Target, the Bacteriophage CI repressor helix-turn-helix domain protein from Kordia: MNDRFKIAIKNSDLSTQKVAESIGLKANTLRKALLRNSLNDGYLILIEQNCGISRKWLKDGVKPIFVDSKENIIKRLIEQNTLEALDKFEKEKIIAYILLKEAEFLKIPAFQSLIDKIKVSAKISDIINRK

Starting antibody Fv, with heavy (HC) and light (LC) variable domains each numbered sequentially: VH: EVQLVESGGGLIQPGGSLRLSCVVSGFTFSSSIMSWIRQAPGKGLEWVSVIHSVGVTFYADSVKGRFTISRDSSQNTLYLQMNSLRAEDTAVYYCARLNLKFDAWGQGTLVTVSS VL: DIQMTQSPSPLSASVGDRVTITCQASQDIEDDLNWYQQKPGKAPKLLIHDAKKLHAGVPSRFSGSGSGTDFTFTISSLQPEDIATYYCQQQDLDIITFGGGTKVEIK

In silico complex, binder last:
Amino acid sequence: MNDRFKIAIKNSDLSTQKVAESIGLKANTLRKALLRNSLNDGYLILIEQNCGISRKWLKDGVKPIFVDSKENIIKRLIEQNTLEALDKFEKEKIIAYILLKEAEFLKIPAFQSLIDKIKVSAKISDIINRK
Amino acid sequence: EVQLVESGGGLIQPGGSLRLSCVVSGFTFSSSIMSWIRQAPGKGLEWVSVIHSVGVTFYADSVKGRFTISRDSSQNTLYLQMNSLRAEDTAVYYCARLNLKFDAWGQGTLVTVSS
Amino acid sequence: DIQMTQSPSPLSASVGDRVTITCQASQDIEDDLNWYQQKPGKAPKLLIHDAKKLHAGVPSRFSGSGSGTDFTFTISSLQPEDIATYYCQQQDLDIITFGGGTKVEIK
């Protein structure tokens, strides 16, 4: 089991730490259970559902290694980890960074679309409050 | 503020059924690992069951096949369905959040199983 | 399965005394041990996690030590509000086990 887990980790942006956190274990607990081949089916299901590593791969070596496309699994985990990392920063610091880099952010089409949505929302609010 | 509020305890005869509820607030329930822990009168703490955010569950051997833990994330509510109740199930039942440790607890609800 | 044995139980001490409670695991659990306080009629409260780490808002008179199989919980100077039952707890995958508890009383 441990060797098959290592193959899955090497073929993804996952780490033992990230997998352990996703299933409510300490990384060392997961490492020991993998070495001892002592993960029960419940934890194999958790790894599969949260990280996309096939439980048939971990248990029996049956391909595919991942239950979703490798690309979709990596995108989902990058997005989740990015949001968790950003949530650790004070929002004032994030805003300060955007203000320092204002000219760079204004060149991003998605940022301009956000500004336009805020302008439209403000107009709608003014129309609703006309009484 | 984190709050967990249990309800649904009461007096029931052996062999009966009861459903406990725990309404939570102050944290993201849908991503949390939740647990039931019980304490018989004058006795220690006993873990009962745990449910992960994706619906995977684990149970203590003493309750397997009789108790079912579940959650409704739209109502921020954790449930414990207790069937085939026995006298030894008499306890205060606590709802708790598990984050490698039980860092938030409700005040408990009393279940009494007596003829 | 992992057994958790607490001692002493019960324990009587005077205000200002150093109180020591031990918890022994039947197997090596490294530092995967938590300590809880339960006052009469109240829900348990987390004091210490990972054997030694003080939970936020917990007074510094509480401490934990140990690793492997032998763990110690200490109150450096017992206060009247520390009258409670104290529990250790471990998790080994899906199995969660509490110690039997140590009731601390004032002489």
């Amino acid at each position: 089991m441990n060797d098959r887990f290592k193959i899955a980790i090497k073929n993804s942006d996952l780490s033992t730490q990230k997998v352990a956190e996703s299933i409510g274990l300490k990384a060392n607990t997961l490492r020991k259970a993998l070495l001892r081949n002592s993960l029960n089916d419940g934890y194999l299901i958790l790894i599969e559902q949260n990280c996309g590593i096939s439980r048939k791969w971990l248990k029996d070596g049956v391909k595919p290694i991942f239950v979703d496309s490798k690309e979709n699994i990596i995108k989902r985990l990058i997005e989740q980890n990015t949001l968790e990392a950003l949530d650790k920063f004070e929002k004032e610091k994030i805003i300060a960074y955007i203000l320092l880099k204002e000219a760079e952010f204004l060149k991003i089409p998605a940022f301009q679309s956000l500004i336009d949505k805020i302008k439209v929302s403000a107009k709608i609010s003014d129309i609703i409050n006309r009484k | 503020e984190v709050q967990l509020v249990e309800s649904g305890g009461g007096l029931i005869q052996p062999g009966g059924s009861l459903r406990l509820s725990c309404v939570v607030s102050g944290f993201t329930f849908s991503s949390s690992i939740m647990s039931w822990i019980r304490q018989a009168p004058g006795k220690g703490l006993e873990w009962v069951s745990v449910i992960h955010s994706v619906g995977v569950t684990f149970y203590a051997d003493s309750v397997k096949g009789r108790f079912t833990i579940s959650r409704d994330s739209s109502q921020n509510t954790l449930y414990l369905q207790m069937n085939s109740l026995r006298a030894e199930d008499t306890a205060v039942y606590y709802c708790a959040r598990l984050n490698l440790k039980f860092d938030a607890w409700g005040q408990g609800t009393l279940v009494t199983v007596s003829s | 399965d992992i057994q958790m044995t607490q001692s002493p139980s019960p324990l009587s001490a005077s205000v200002g005394d150093r109180v020591t409670i031990t918890c022994q695991a039947s197997q090596d659990i490294e530092d995967d041990l938590n300590w809880y306080q339960q006052k009469p009629g109240k829900a348990p409260k987390l004091l210490i996690h990972d054997a030694k780490k003080l939970h936020a808002g917990v007074p510094s008179r509480f401490s934990g030590s140990g690793s492997g199989t032998d763990f110690t919980f200490t109150i450096s100077s017992l206060q009247p509000e520390d009258i409670a039952t104290y529990y250790c707890q471990q998790q080994d995958l899906d199995i969660i086990t509490f110690g039997g508890g140590t009731k601390v009383e004032i002489k």

All structures and binding outcomes here are computer predictions, and none is measured.

## Candidate 1

The variant with LC Gln91Gly and LC Leu93Glu is predicted to lose much of its affinity. In the starting design, LC Gln91 of CDR-L3 only grazes target Gly24, Leu25 and Tyr43. LC Leu93 rests against target Leu25, Ala33 and Tyr43, with a backbone hydrogen bond to the last. The variant finds no reliable pose. Glutamate may bring a charge into a largely nonpolar patch and glycine may loosen the loop, but their effects cannot be separated. The starting design remains the current lead.

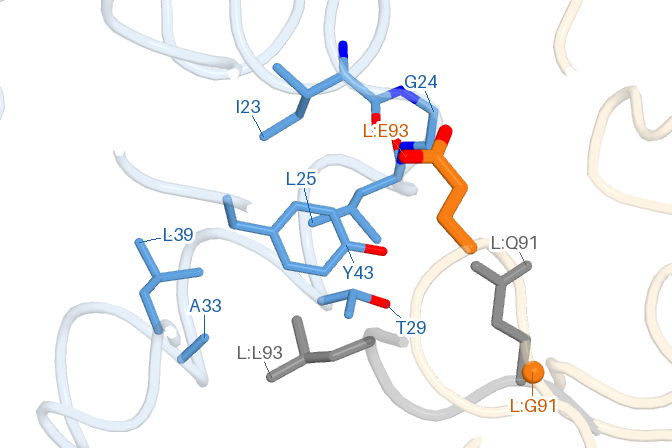
LC Gln91Gly and Leu93Glu overlaid on the earlier pose near target Leu25, Ala33 and Tyr43, with old side chains gray, new ones orange and target residues blue. Throughout, dashed lines are the polar contacts of just the one model drawn; the description keeps to bonds found in a majority of the models.

## Candidate 2

What LC Leu93Asn does to predicted binding, relative to the current lead, is improve it. The leucine's contacts give way to hydrogen bonds with the backbone of target Ser38 and Asn40, plus packing against Leu39. A small neutral amide plausibly suits this target loop because it can pair with exposed main-chain groups.

The interface also shifts elsewhere. HC Phe58 reaches target Asn40, LC Gln27 hydrogen-bonds to target Arg36, and LC Asp28 forms a backbone hydrogen bond with target Lys32. HC Val54 stops packing on target Gln49, and the salt bridges from LC Glu30 to target Lys32 and LC Asp31 to target Lys26 disappear. This variant becomes the current lead.

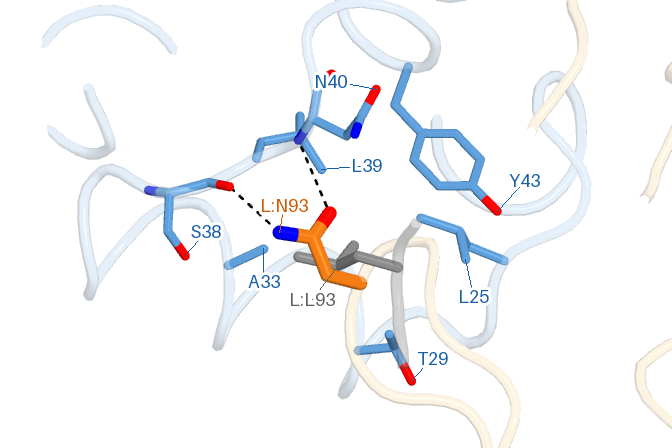
LC Leu93Asn with target Leu25, Ala33, Ser38, Leu39, Asn40 and Tyr43.

## Candidate 3

Flagging LC Gln91Arg with LC Asn93Leu: in the model, probably far looser than the current lead. LC Gln91 hydrogen-bonds to target Tyr43 in the lead, and arginine keeps that bond while adding one to the backbone of target Gly24. The restored leucine resumes its original contacts, reversing the gains and losses of candidate 2. Giving up the asparagine likely contributes to the drop, though the arginine may too. Neither substitution is kept.

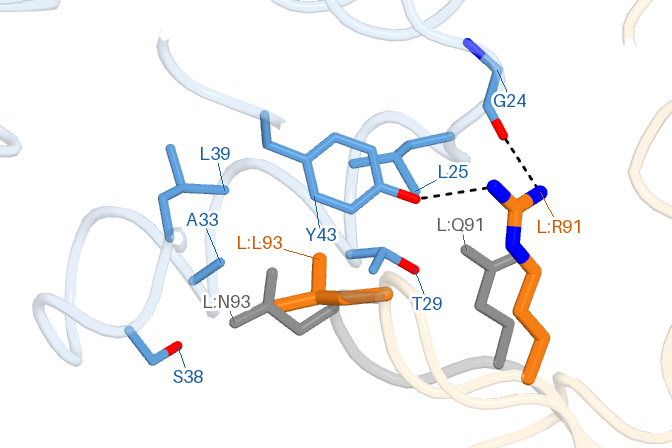
LC Gln91Arg and Asn93Leu with target Gly24, Leu25, Ser38, Leu39 and Tyr43.

## Candidate 4

Predicted binding strength for HC Phe102Leu seems far lower than for the current lead. This CDR-H3 phenylalanine has no persistent contact with the target, yet the variant cannot be placed with confidence. Contacts do not explain the result. The ring may support the loop or the pairing of the two domains. The phenylalanine stays.

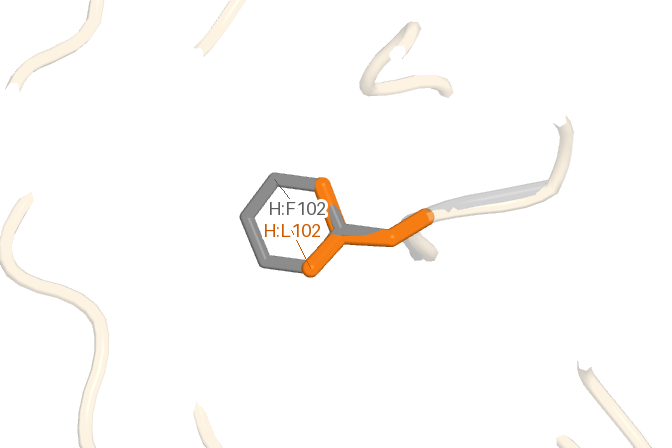
HC Phe102Leu overlaid on the earlier pose, with no target residue close enough to draw.

## Candidate 5

The LC Gln91Arg variant's computed binding falls far below the current lead's. With LC Asn93 still present, no dependable pose emerges to replace the glutamine's hydrogen bond to target Tyr43. Arginine alone is therefore enough to harm this design, perhaps because its length and charge are awkward to accommodate. The lead is unchanged.

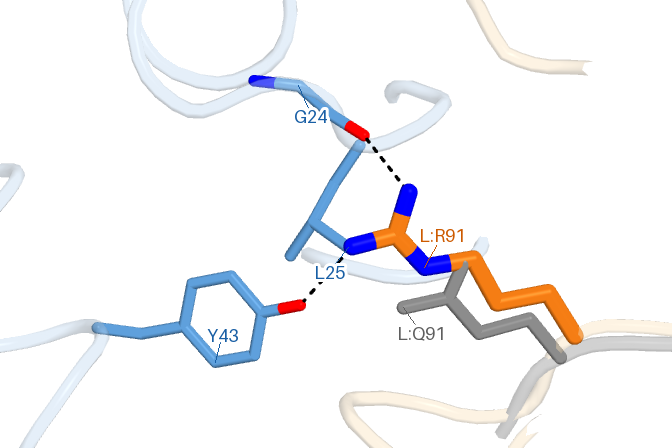
LC Gln91Arg with target Gly24, Leu25 and Tyr43.

## Candidate 6

The HC Phe58Tyr variant is predicted to lose affinity sharply. The CDR-H2 phenylalanine lies against target Asn40, Gly42 and Tyr43, where glycine's lack of a side chain can let a ring approach the helix closely. Tyrosine adds only a hydroxyl, but the model no longer settles on a pose. That group may lack room or a hydrogen-bond partner. The substitution is dropped.

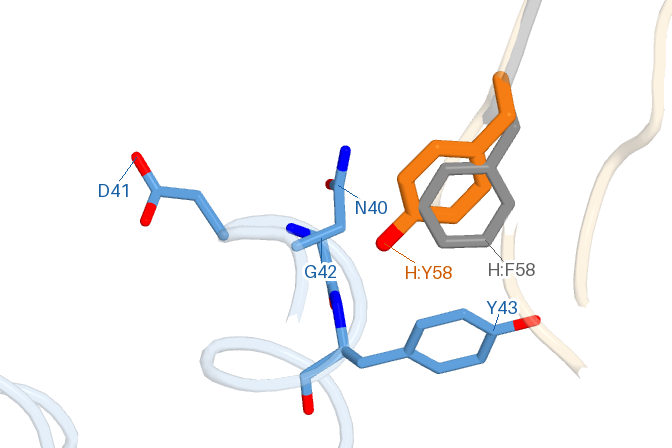
HC Phe58Tyr overlaid on the earlier pose beside target Asn40, Asp41, Gly42 and Tyr43.

## Candidate 7

The expected effect of HC Leu100Ala is to reduce binding greatly relative to the current lead. This CDR-H3 leucine covers the target loop formed by Gly24, Leu25 and Lys26. The alanine variant has no well-defined placement, probably because a methyl group is too short to supply the same nonpolar packing. The leucine is retained.

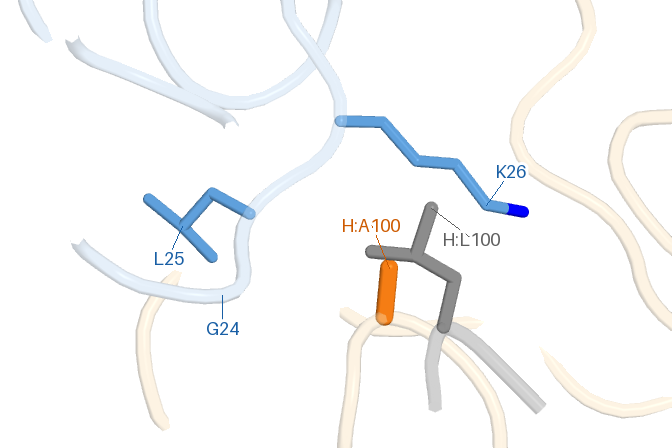
HC Leu100Ala with target Gly24, Leu25 and Lys26.

## Candidate 8

Flagging HC Phe58Ile: predicted to be much looser than the current lead. The ring's packing on target Asn40, Gly42 and Tyr43 is replaced by an uncertain pose. Isoleucine is hydrophobic, but it is shorter and branches near the backbone, so it may be unable to cover the same surface. The lead stands.

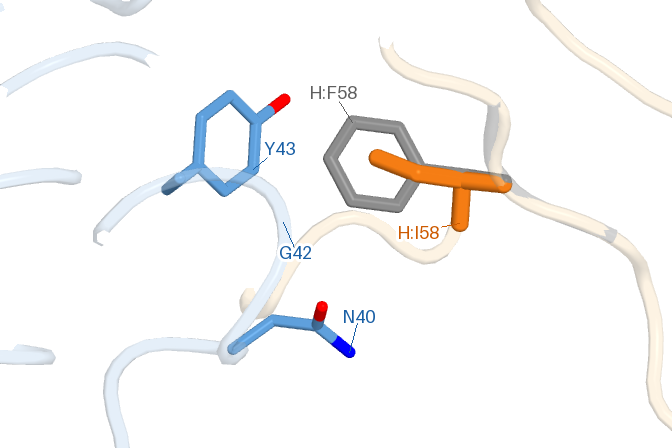
HC Phe58Ile overlaid on the earlier pose beside target Asn40, Gly42 and Tyr43.

## Candidate 9

Modelled binding strength for LC Asp92Asn seems much lower than for the current lead. The CDR-L3 aspartate forms a salt bridge with Arg36 on a target helix, and the variant yields no trustworthy complex. Asparagine has nearly the same size and shape, which points to the negative charge as the important feature. The aspartate stays.

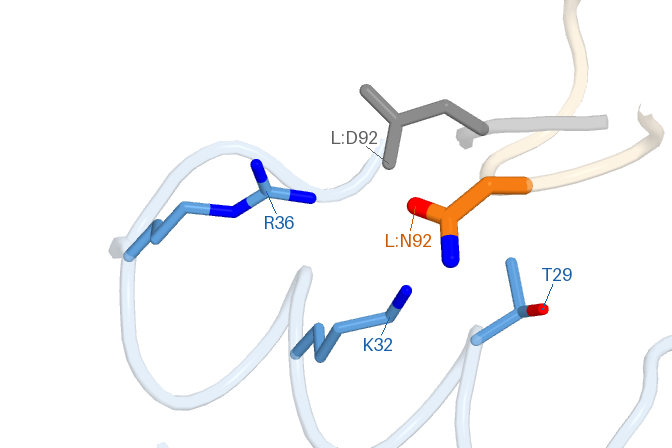
LC Asp92Asn overlaid on the earlier pose near target Thr29, Lys32 and Arg36.

## Candidate 10

The LC Asp50His variant is predicted to underperform the current lead by a wide margin. The CDR-L2 aspartate pairs with the charged tip of target Lys26. Histidine, bulkier and mostly neutral, cannot make that salt bridge, which may be why no reliable pose is found. It is not carried forward.

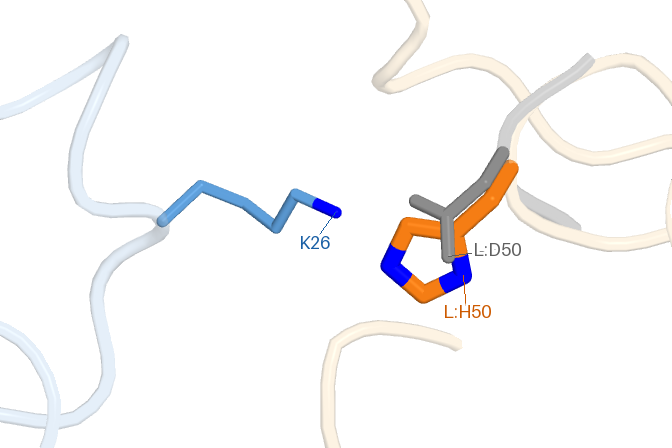
LC Asp50His overlaid on the earlier pose beside target Lys26.

## Candidate 11

The LC Asp94Tyr variant loses a great deal of predicted affinity. The CDR-L3 aspartate both hydrogen-bonds to and packs against target Asn40, whereas the tyrosine variant's placement is unresolved. Losing a compact hydrogen-bond acceptor is a plausible cause, and the large ring may also crowd the loop. The lead is unchanged.

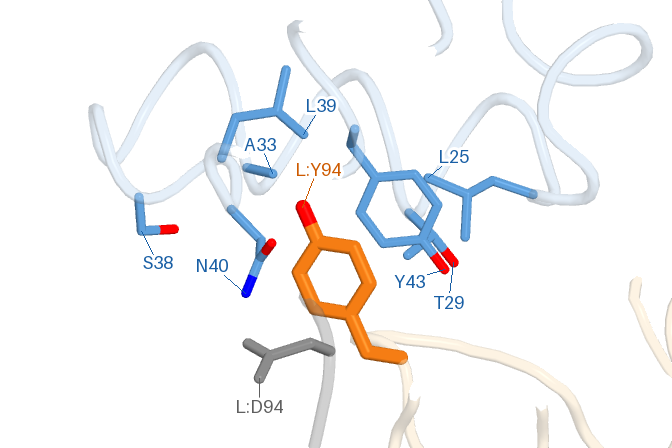
LC Asp94Tyr with target Ser38, Leu39, Asn40 and Tyr43.

## Candidate 12

What HC Phe58Leu does to computed binding is reduce it steeply from the current lead. Again the packing on target Asn40, Gly42 and Tyr43 gives way to no convincing pose. Together with the isoleucine and tyrosine results, this suggests that the site needs the particular shape of an unsubstituted aromatic ring. The phenylalanine remains.

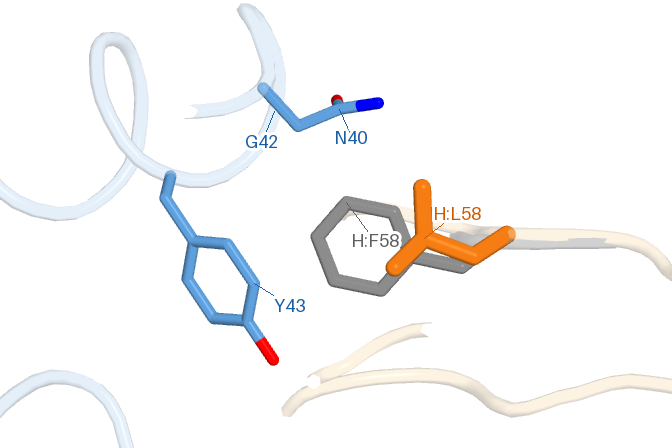
HC Phe58Leu overlaid on the earlier pose beside target Asn40, Gly42 and Tyr43.

## Candidate 13

Flagging LC Glu30Phe with LC His55Tyr: in the model, probably tighter than the current lead. In CDR-L1, the glutamate hydrogen-bonds to and packs against target Asn28, and phenylalanine keeps only the packing. LC position 55, in CDR-L2, has no lasting target contact before or after. Target Lys32 gains a hydrogen bond from LC Gln27 and a salt bridge with LC Asp92. The ring may help settle the light chain against this helix, but neither substitution can be credited alone. Both enter the current lead.

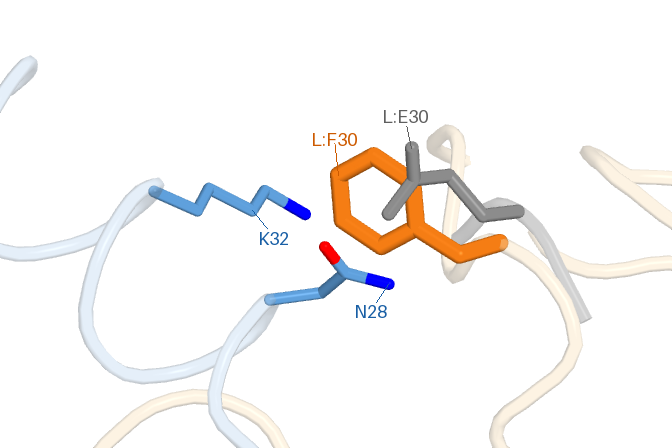
LC Glu30Phe with target Asn28 and Lys32.

## Candidate 14

Predicted binding strength for HC Leu100Pro with LC Asp32Asn seems far below that of the current lead. HC Leu100 packs along target Gly24, Leu25 and Lys26, and LC Asp32 of CDR-L1 also lies against that lysine. The variant has no dependable pose. Proline shortens the side chain and constrains the loop, while asparagine removes a negative charge near the lysine. Either could be responsible, and both are dropped.

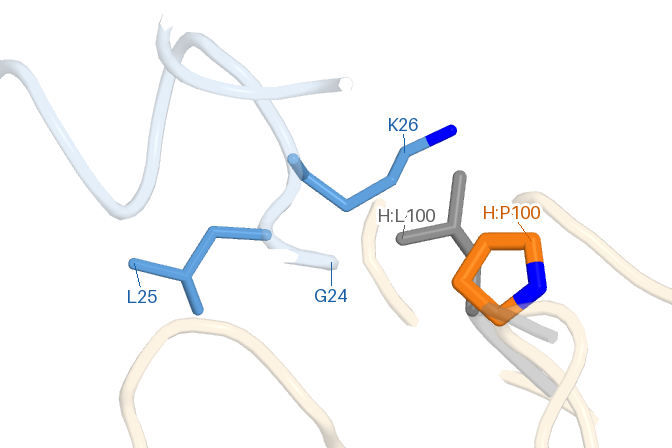
HC Leu100Pro overlaid on the earlier pose beside target Gly24, Leu25 and Lys26.

## Candidate 15

The LC Lys52Asp variant's predicted binding roughly parallels the current lead's. Neither residue at this CDR-L2 position holds a contact with the target. Although the target site carries several basic residues, this charge reversal is apparently too far from them to matter. The lead keeps its lysine.

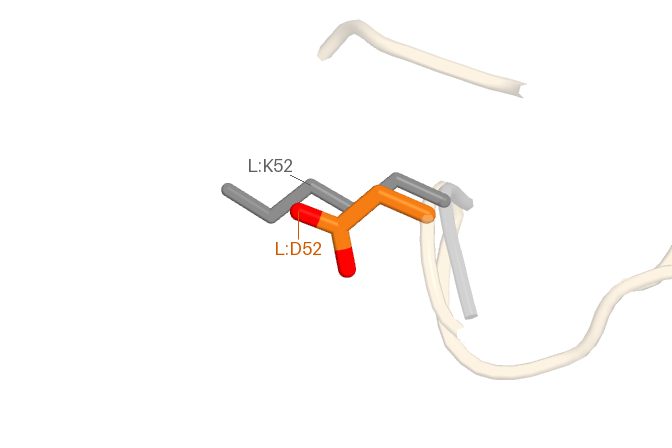
LC Lys52Asp, with no target residue close enough to draw.

## Candidate 16

The variant with HC Phe27Tyr and LC Asp94Gly is expected to lose considerable affinity. HC position 27, in CDR-H1, stays out of steady contact with the target. LC Gly94 makes a backbone hydrogen bond with target Tyr43 but gives up the aspartate's hydrogen bond and packing with target Asn40. LC Asp31 regains its salt bridge to target Lys26, while LC Gln27 loses its bond to target Lys32. As in candidate 11, removing the aspartate is a likely cause, although the HC substitution cannot be excluded. Neither is kept.

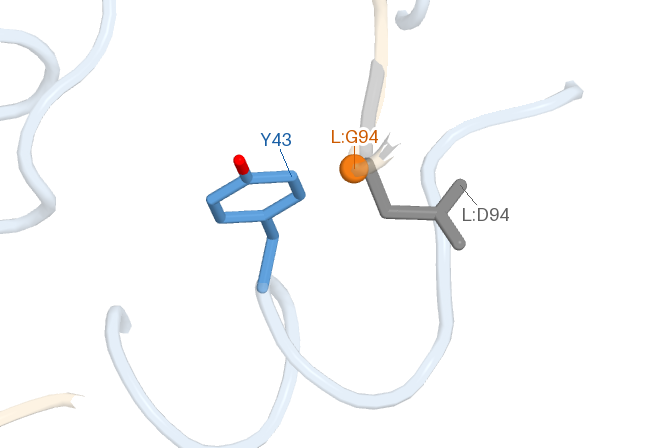
LC Asp94Gly beside target Tyr43, with the earlier binder overlaid on the new pose.

## Candidate 17

The predicted effect of HC Val54Ser is to improve binding over the current lead. The CDR-H2 valine only brushes target Leu46, Gln49 and Asn50. Serine hydrogen-bonds to target Gln49, and HC Phe58 extends its packing to target Leu46. A small hydroxyl seems to suit this polar stretch of helix better than a loosely placed hydrophobic group. The substitution is carried forward.

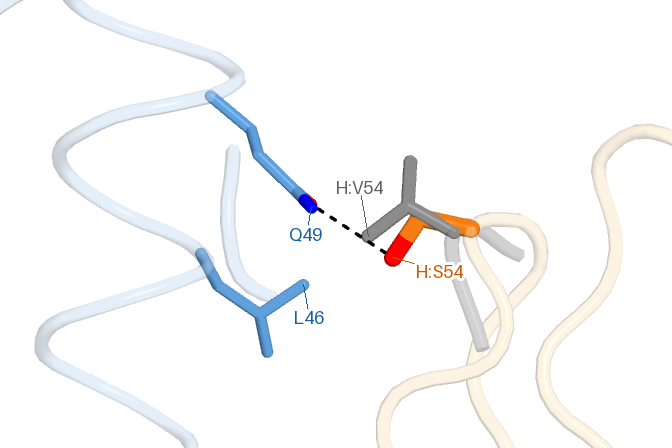
HC Val54Ser beside target Leu46 and Gln49, with the earlier binder overlaid on the new pose.

## What the predictions favor

Candidate 17 is the best design overall, combining HC Val54Ser with LC Glu30Phe, His55Tyr and Leu93Asn. Its interface is modelled with confidence, and it is predicted to bind far better than the starting design.

Final sequence: VH: EVQLVESGGGLIQPGGSLRLSCVVSGFTFSSSIMSWIRQAPGKGLEWVSVIHSSGVTFYADSVKGRFTISRDSSQNTLYLQMNSLRAEDTAVYYCARLNLKFDAWGQGTLVTVSS VL: DIQMTQSPSPLSASVGDRVTITCQASQDIFDDLNWYQQKPGKAPKLLIHDAKKLYAGVPSRFSGSGSGTDFTFTISSLQPEDIATYYCQQQDNDIITFGGGTKVEIK

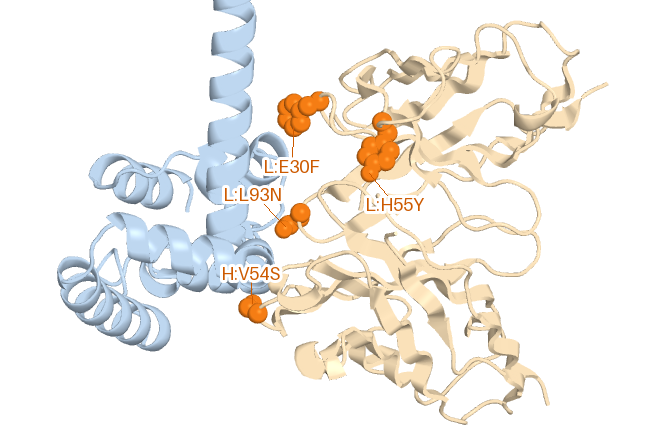
The final complex, with the target pale blue, the binder pale orange and side chains that differ from the start as orange spheres.

Along the target helix bearing Gly42, Tyr43, Leu46 and Gln49, the predictions favor close nonpolar packing with a polar edge. HC Phe58 supplies the ring, HC His52 and Val56 pack alongside, HC Ser54 bonds to target Gln49, and LC Gln91 bonds to target Tyr43. The target loop from Ser38 to Asn40 favors compact hydrogen-bonding side chains, namely LC Asn93 and Asp94.

The target loop from Gly24 to Lys26 favors a substantial aliphatic side chain at HC Leu100, with an acid at LC Asp50 for the lysine and LC Asp32 packed beside it. Target Lys32 and Arg36 are served by the charge of LC Asp92 and by hydrogen bonds from LC Gln27 and Asp28. LC Phe30 packs on target Asn28, though its benefit is seen only together with LC Tyr55.

The predictions disfavor tyrosine, isoleucine or leucine at HC 58, shortening HC Leu100, arginine at LC 91, removing the charge at LC 50 or 92, and replacing LC Asp94. Acid added away from the contacts brings no predicted gain. Lack of contact does not make a position safe to change, as HC Phe102 shows.